The target is a PemK/MazF family toxin of a type II toxin-antitoxin system from Euryarchaeota.

Target sequence: MPKQGEIWTAPFPYFDDRGKLTFKIRPTLIVSNDEFNDNALDVIICQISRFEYERILKLPSKMRSKIKIITNNDLDPNTSGKLRNISIIKPYKLFSISKDKLNNYKFIGKLKPKAMSEISLVLKEVFQTENISSQDTP

Starting nanobody, numbered sequentially along the chain: QVQLQESGGGLVQAGGSLRLSCAASGTTSGIVAVGWYRQAPGKERELVAGILSDGKTNYADSVKSRFTISRDNAKNTVYLQMNSLKPEDTAVYYCAALVIRDPGTLYWGQGTQVTVSS

Structure prediction before any mutation:
Amino acid sequence: MPKQGEIWTAPFPYFDDRGKLTFKIRPTLIVSNDEFNDNALDVIICQISRFEYERILKLPSKMRSKIKIITNNDLDPNTSGKLRNISIIKPYKLFSISKDKLNNYKFIGKLKPKAMSEISLVLKEVFQTENISSQDTP
Amino acid sequence: QVQLQESGGGLVQAGGSLRLSCAASGTTSGIVAVGWYRQAPGKERELVAGILSDGKTNYADSVKSRFTISRDNAKNTVYLQMNSLKPEDTAVYYCAALVIRDPGTLYWGQGTQVTVSS
Repeated sequence: MPKQGEIWTAPFPYFDDRGKLTFKIRPTLIVSNDEFNDNALDVIICQISRFEYERILKLPSKMRSKIKIITNNDLDPNTSGKLRNISIIKPYKLFSISKDKLNNYKFIGKLKPKAMSEISLVLKEVFQTENISSQDTP
Repeated sequence: QVQLQESGGGLVQAGGSLRLSCAASGTTSGIVAVGWYRQAPGKERELVAGILSDGKTNYADSVKSRFTISRDNAKNTVYLQMNSLKPEDTAVYYCAALVIRDPGTLYWGQGTQVTVSS
């Protein structure tokens, strides 16, 4: 049921002031592909955060190049929901959540295919799923 | 590619006002954020004010209530209105743009000198 590129509210982990692991309800993007989503008990999500200028600028340039900045222009126009803020996706901040648990939360919308493809490309780069010297292809 | 040009700097007496302009040219449609920074001699460059493409603004505590950032979309220009200027506001002021498709690269202007005399 949940599909790649869909945005759902979901509990996402963080460490509080005392260093304790806790969860907040956040917009999240389903990044696992649909073959995985259809066959597994879980889906893989990443957090969508509000764009905060000073926090983004504190990232090293190399890490800033790994984030995706998302506006409502990146959402499928047939979705009923909208993002309230210019948002960022850090594709490398991943969490697994069961489909049963996710179904207790709200569907917000879906990314356009181009936006989702760009995020998938960042994931491939971070995990090095292809040889860096792929110039050897036939 | 984005080019930024600052203007409006100069010499002003303490208590006075200046308005800085940051004119953007080139491929400006992807600009998601513009910030004003300043750098005094011997100091680190610091963010003074920022404005996002949705209009939301942010200010450093040291300039809050005295400086106002605004945007004219028709002119592709961001302004920094600086009121109640103090000698400690003396610095080179830079604007910088963050582009939605290239967040790893920050595009900088050349800077404009602001000097506040006591």

All structures and binding changes here are computed predictions, not laboratory measurements.

## Step 1: I100W and P103Y

Does the I100W, P103Y variant gain or lose predicted affinity? It loses a great deal. In the parent, the best design so far, CDR3 residue I100 packs against target I69, while P103 touches target I67 and R64 and hydrogen-bonds to R64 through its backbone. The variant has no reliable pose. The large rings may crowd this patch, though neither can be blamed alone.

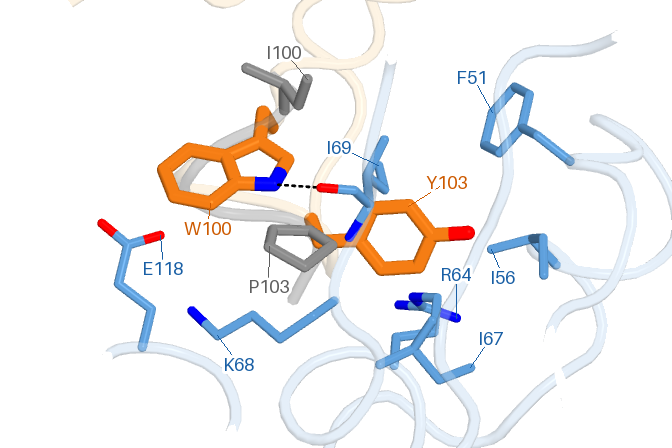
P103Y and I100W near target R64, I67 and I69, with old side chains gray, new ones orange and target residues blue. Here and below, any dashes link polar atoms that lie close in one sampled model; some don't hold up in repeat predictions, and the text doesn't count them.

## Step 2: L52I and P103K

Do L52I and P103K compromise predicted binding relative to the parent? Yes, severely. L52 in CDR2 normally rests on target F51 and Y53, but the variant cannot be placed with confidence. Isoleucine branches closer to the backbone and may fit those rings less well, while lysine trades a rigid proline for a positive charge near target R64.

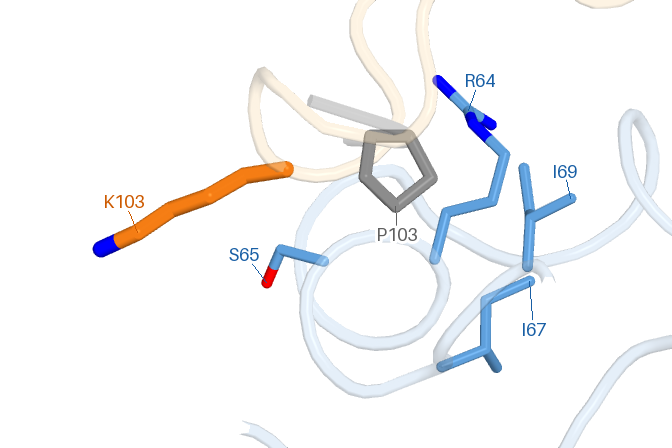
P103K laid onto the parent's pose, with target R64, S65, I67 and I69.

## Step 3: G104R

Is G104R likely to hurt the interaction? Yes, it is predicted to hurt badly. The backbone of G104 in CDR3 hydrogen-bonds to target S61 and R64, and with arginine there, no dependable pose emerges. A long, positive side chain is plausibly a poor neighbor for the target's own arginine.

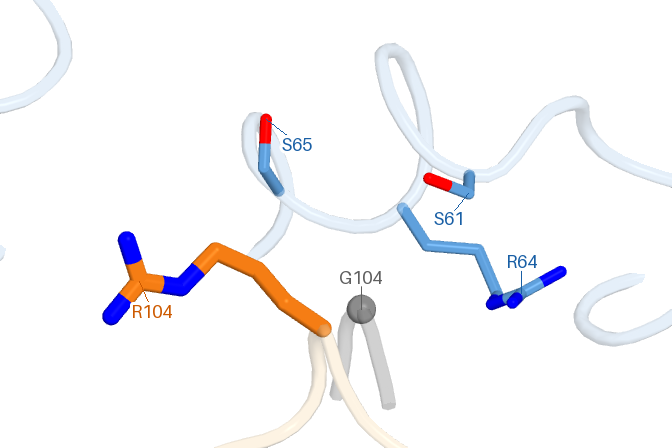
G104R beside target S61, R64 and S65.

## Step 4: I100L and G104W

Assume I100L and G104W are introduced: is binding predicted to drop? Yes, it drops. The pose becomes too uncertain to say what replaces I100's contact with target I69 or G104's backbone bonds. Leucine is a conservative substitution, so tryptophan's bulk is the more natural suspect, but the pair does not separate them.

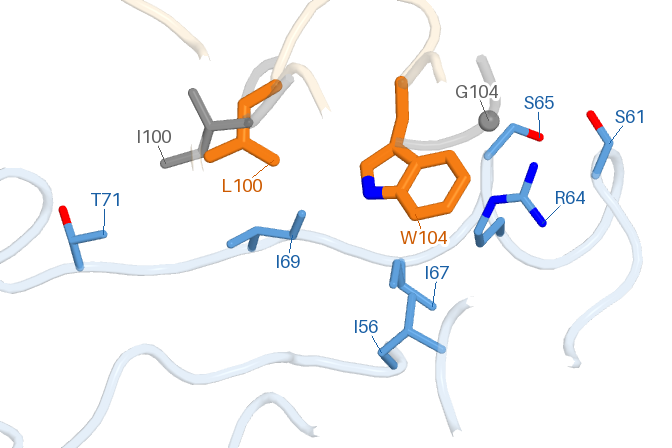
G104W and I100L laid onto the parent's pose, with target S61, R64, I67 and I69.

## Step 5: D54Y and L106M

Is affinity expected to rise or fall with D54Y and L106M? It is expected to fall sharply. In the parent, D54 in CDR2 lies against target I86, and L106 in CDR3 against target L57. Tyrosine and methionine could both suit such nonpolar partners in principle, yet no convincing pose forms, and the contacts leave the loss unexplained.

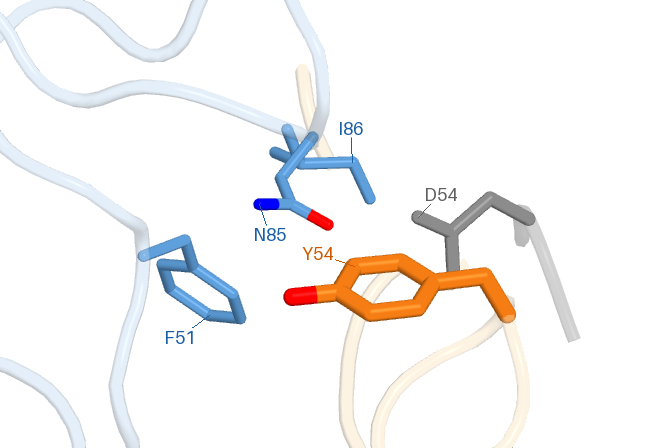
D54Y near target F51, N85 and I86.

## Step 6: I100S and G104P

Do I100S and G104P weaken modelled binding? Yes, they weaken it, and the pose is unreliable. Serine offers target I69 less nonpolar surface than isoleucine does. Proline restricts the loop and lacks the backbone NH of the glycine that bonds to target S61 and R64. Either could matter in this parent.

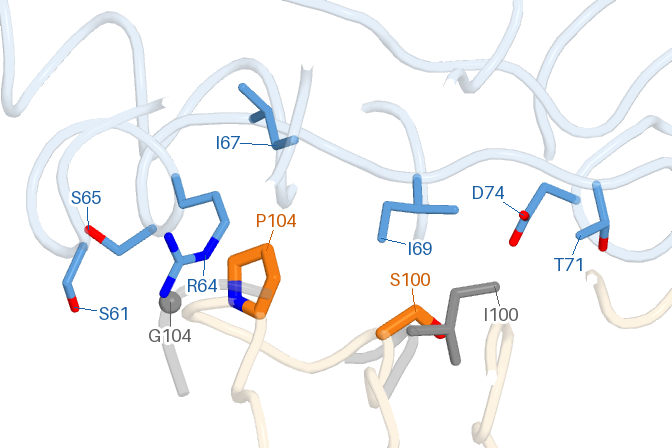
G104P and I100S laid onto the parent's pose, with target S61, R64, I67 and I69.

## Step 7: A33F and I100S

Are A33F and I100S likely to harm the interaction? No, they are predicted to help, and both are carried forward. In CDR1, F33 keeps alanine's contacts with target F51 and Y53 and also reaches target L57, while S100 still touches target I69. Binder K56 and N58 gain hydrogen bonds to target N85 and Y53, respectively, although binder V32 leaves target I86 and binder L47 leaves target E54. A ring plausibly fills this aromatic patch better than a methyl group, but its effect is not isolated.

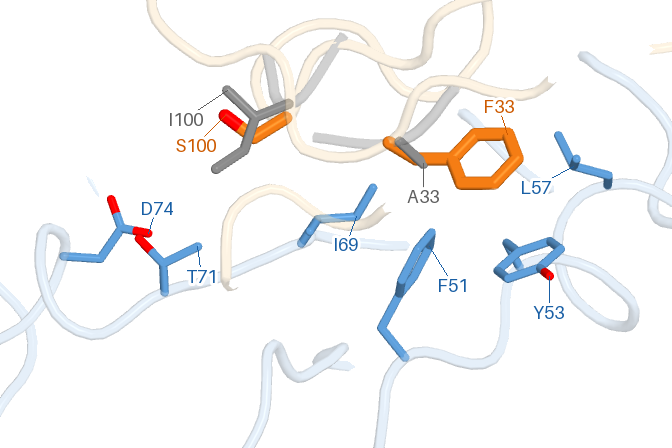
A33F and I100S with target F51, Y53, L57 and I69.

## Step 8: D54E and L98Y

Suppose D54E and L98Y are made: does predicted binding drop? Yes, steeply, and no trustworthy pose remains. The parent's L98 in CDR3 packs against target F51 and L57, where tyrosine may be too large or its hydroxyl unwelcome. The longer acid at binder position 54, beside target I86, could also contribute.

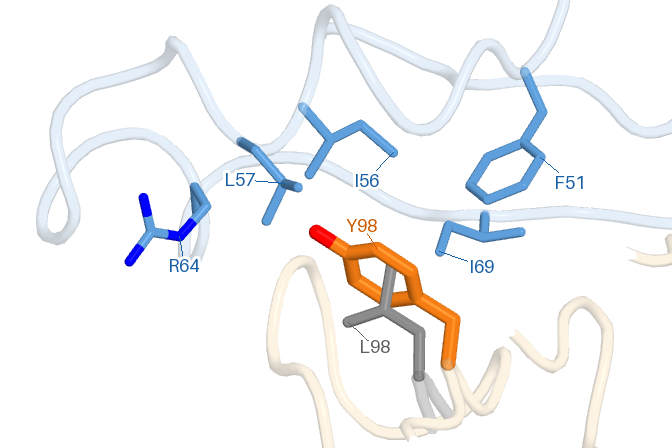
L98Y among target F51, I56, L57 and I69.

## Step 9: L52M and S100F

Does the L52M, S100F variant gain or lose computed affinity? Neither; it is about level, so the parent stays. M52 keeps target F51 and adds I86, which binder V32 also regains, and F100 extends from target I69 to T71. Meanwhile, binder N58 loses its hydrogen bond to target Y53. The extra packing may simply offset that loss.

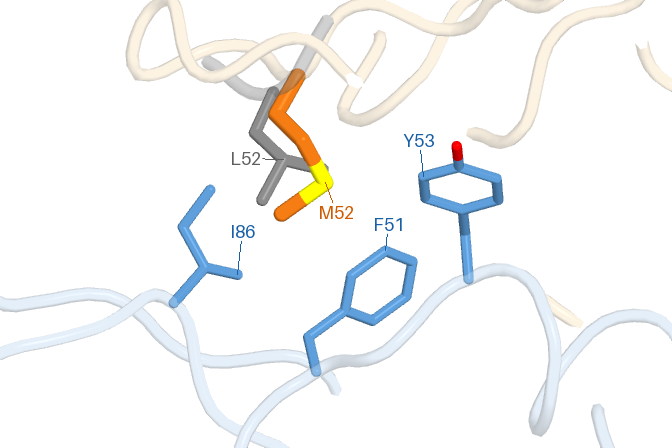
L52M with target F51, Y53 and I86.

## Step 10: L98I and G104P

Do L98I and G104P compromise predicted binding? No, they improve it, and both enter the parent. I98 retains leucine's contacts with target F51 and L57. P104 exchanges glycine's backbone bonds for packing against target R64 and I69, while binder P103 gains target S65 and loses its bond to R64. Binder F33 and N58 give up packing on target L57 and Y53, respectively.

Proline may both steady the loop and supply nonpolar surface. However, S100 and P104 also appear together in step 6, without F33 and I98, so their value seems to depend on their surroundings.

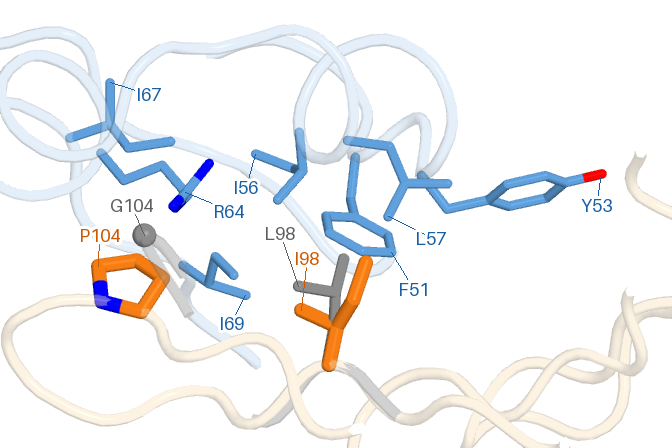
G104P and L98I, with the old binder laid onto the new pose, near target F51, L57, R64 and I69.

## Step 11: I98L and L106I

Would I98L with L106I be expected to hurt the interaction? Yes, the pair is predicted to hurt it. L98 adds target I56 and I69 to the F51 and L57 that isoleucine touches, and I106 adds target R64 to L57. The contacts do not explain this outcome: touching more residues need not mean fitting them better.

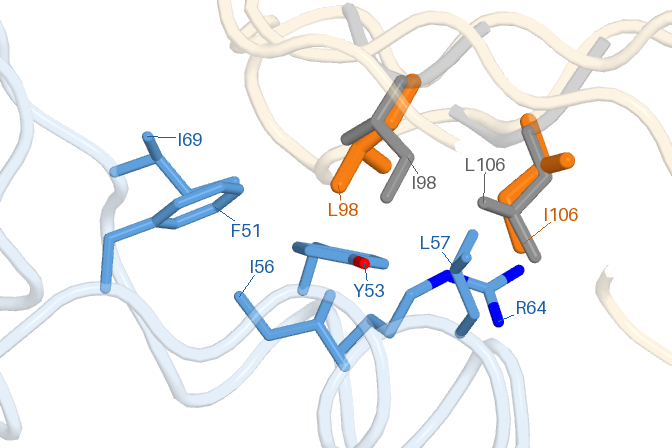
I98L and L106I with target F51, I56, L57, R64 and I69.

## Step 12: S53W and I98L

With S53W and I98L in place, is binding predicted to drop? Yes, by a wide margin, and the pose is unresolved. The parent's S53 in CDR2 only grazes target I86, and tryptophan may not fit there. I98L again alters the side chain against target F51 and L57, so it may share the blame.

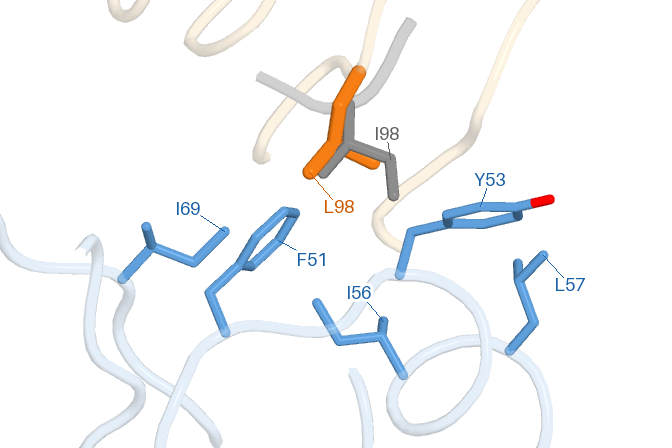
I98L near target F51, Y53, I56 and L57.

## Step 13: L106I

Does L106I alone raise or lower predicted affinity? It raises it, and the change is kept. I106 holds leucine's contact with target L57 and also reaches target R64, while framework residue Y37 gains packing and a hydrogen bond with target E54. Isoleucine's branching may seat the binder better along this helical surface. The step 11 variant differs from this one only by I98L, which points to leucine at binder position 98 as the liability there.

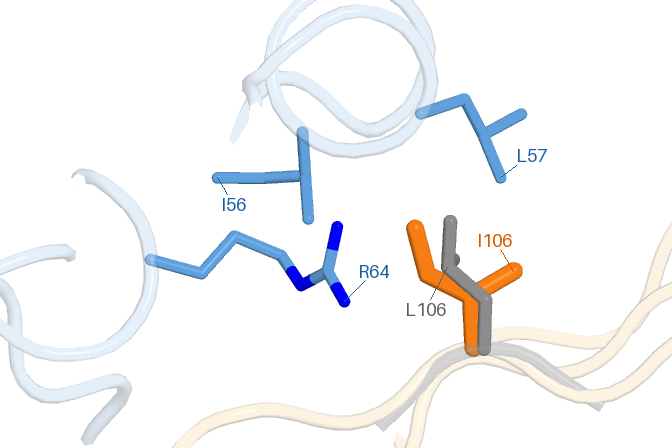
L106I with target I56, L57 and R64.

## Step 14: D54H and S100N

Do D54H and S100N impair modelled binding? Yes, they impair it. H54 trades aspartate's packing on target I86 for a hydrogen bond to target N85, while binder K56 loses its own bond to N85. N100 keeps touching target I69 and bonds to its backbone, and binder P103 gains packing on target R64. The new bonds apparently do not repay what CDR2 gives up, though the two changes are not separated.

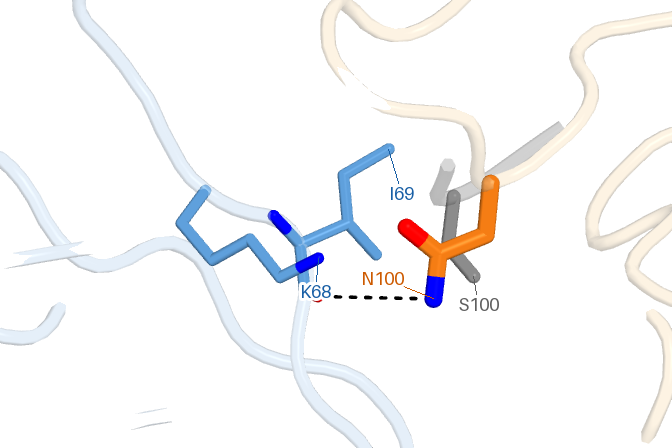
S100N beside target K68 and I69.

## Step 15: S53I and K56G

Are S53I and K56G likely to damage the interaction? Yes, the predicted damage is large. I53 packs against target I86, which serine only brushes, and binder L52 joins it as D54 withdraws. G56 loses lysine's hydrogen bond to target N85 and makes no lasting contact. Binder Y37 also parts from target E54, suggesting a wider shift that the new nonpolar contacts cannot make up for.

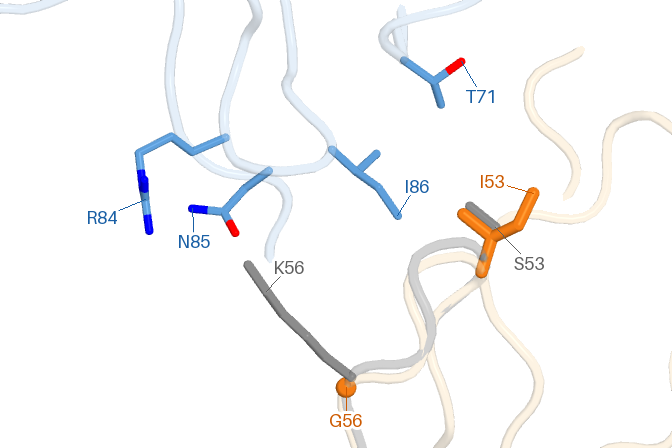
S53I and K56G near target R84, N85 and I86.

## Step 16: S100F and I106E

Assume S100F and I106E are introduced: is binding expected to fall? Yes, dramatically, with no credible pose. The parent's S100 touches target I69, and I106 lies against target L57 and R64. Glutamate might pair with the arginine, but it would also put a charge against the leucine. Since F100 is tolerated alongside M52 in step 9, I106E is the likelier cause.

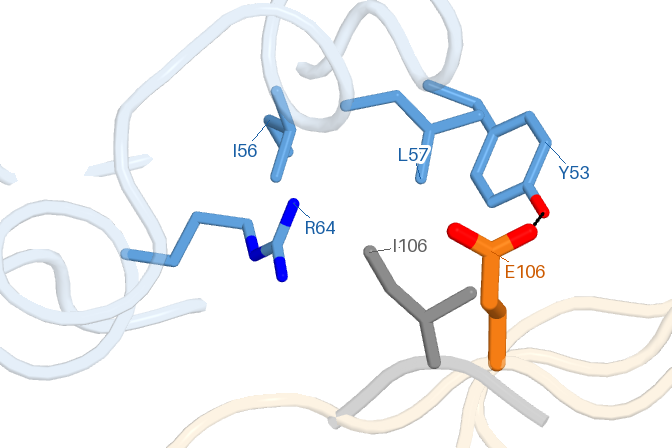
I106E with target Y53, I56, L57 and R64.

## Step 17: P104D

Does the P104D variant gain or lose predicted affinity? It loses heavily. In the current parent, P104 packs against target I67 and I69 and makes a backbone hydrogen bond to target R64. Aspartate keeps the bond and touches R64 but leaves both isoleucines. Binder P103 picks up target I67 and a bond to R64, yet binder V32 loses target F51 and binder Y37 loses target E54. Proline's shape and nonpolar ring appear to be worth more than an opposite charge near the arginine.

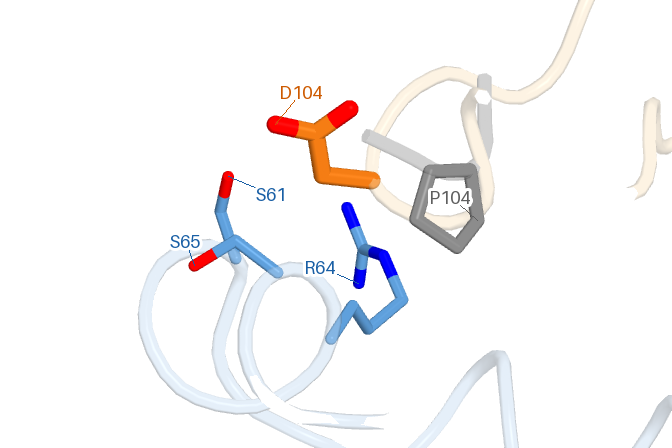
P104D, with the old binder laid onto the new pose, near target S61, R64 and S65.

## Step 18: R101D and D102G

Do R101D and D102G compromise predicted binding? No, they improve it, and both are kept. Neither arginine nor aspartate at CDR3 position 101 makes a steady contact. The parent's D102, however, presses a negative charge against target E118, whereas G102 only skims target K68 and E118. Binder S100 also gains a backbone hydrogen bond to K68. Relief of repulsion and a more flexible turn are plausible explanations, though R101D may contribute indirectly.

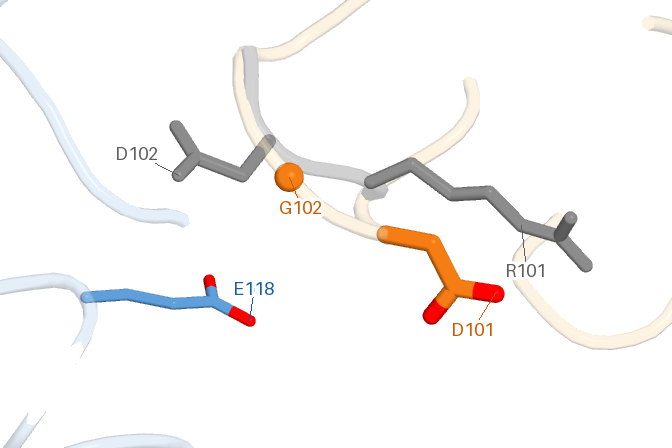
D102G and R101D with target E118.

## What the target wants

The best design carries A33F, L98I, I100S, R101D, D102G, G104P and L106I. It has a confidently modelled interface and is predicted to bind far better than the starting nanobody.

Final sequence: QVQLQESGGGLVQAGGSLRLSCAASGTTSGIVFVGWYRQAPGKERELVAGILSDGKTNYADSVKSRFTISRDNAKNTVYLQMNSLKPEDTAVYYCAAIVSDGPPTIYWGQGTQVTVSS

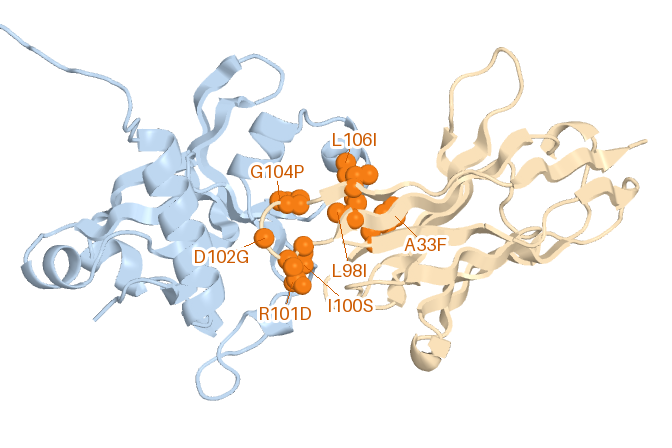
The whole final complex, with the target pale blue, the binder pale orange and side chains that differ from the start as orange spheres.

The predictions favor close nonpolar packing over target F51, Y53, I56 and L57. The binder covers this patch with aromatic F33 and aliphatic V32, L47, L52, I98 and I106. Shape matters as well as hydrophobicity, since isoleucine is preferred to leucine at both 98 and 106.

Against target R64, S65, I67 and I69, the predictions favor a compact CDR3 turn built on P103 and P104. Serine suffices at binder position 100, where a larger side chain shows no clear advantage. The favored design also has glycine in place of an acid at binder position 102, near target E118.

Hydrogen bonds surround this core: binder Y37 to target E54, binder N58 to target Y53, binder K56 to target N85 and the backbone of R84, and the backbone of binder S100 to target K68. Binder D54 stays against target I86, and every variant replacing it fares worse, though always with a second change.

The clearest thing to avoid is a charge of either sign at binder position 104. On evidence from paired changes, the predictions also disfavor an acid at 106, replacing P103, removing the K56 side chain, and bulky rings at 53, 98 or 104. Added contacts alone are a poor guide, especially when they come at the cost of the surrounding hydrogen bonds.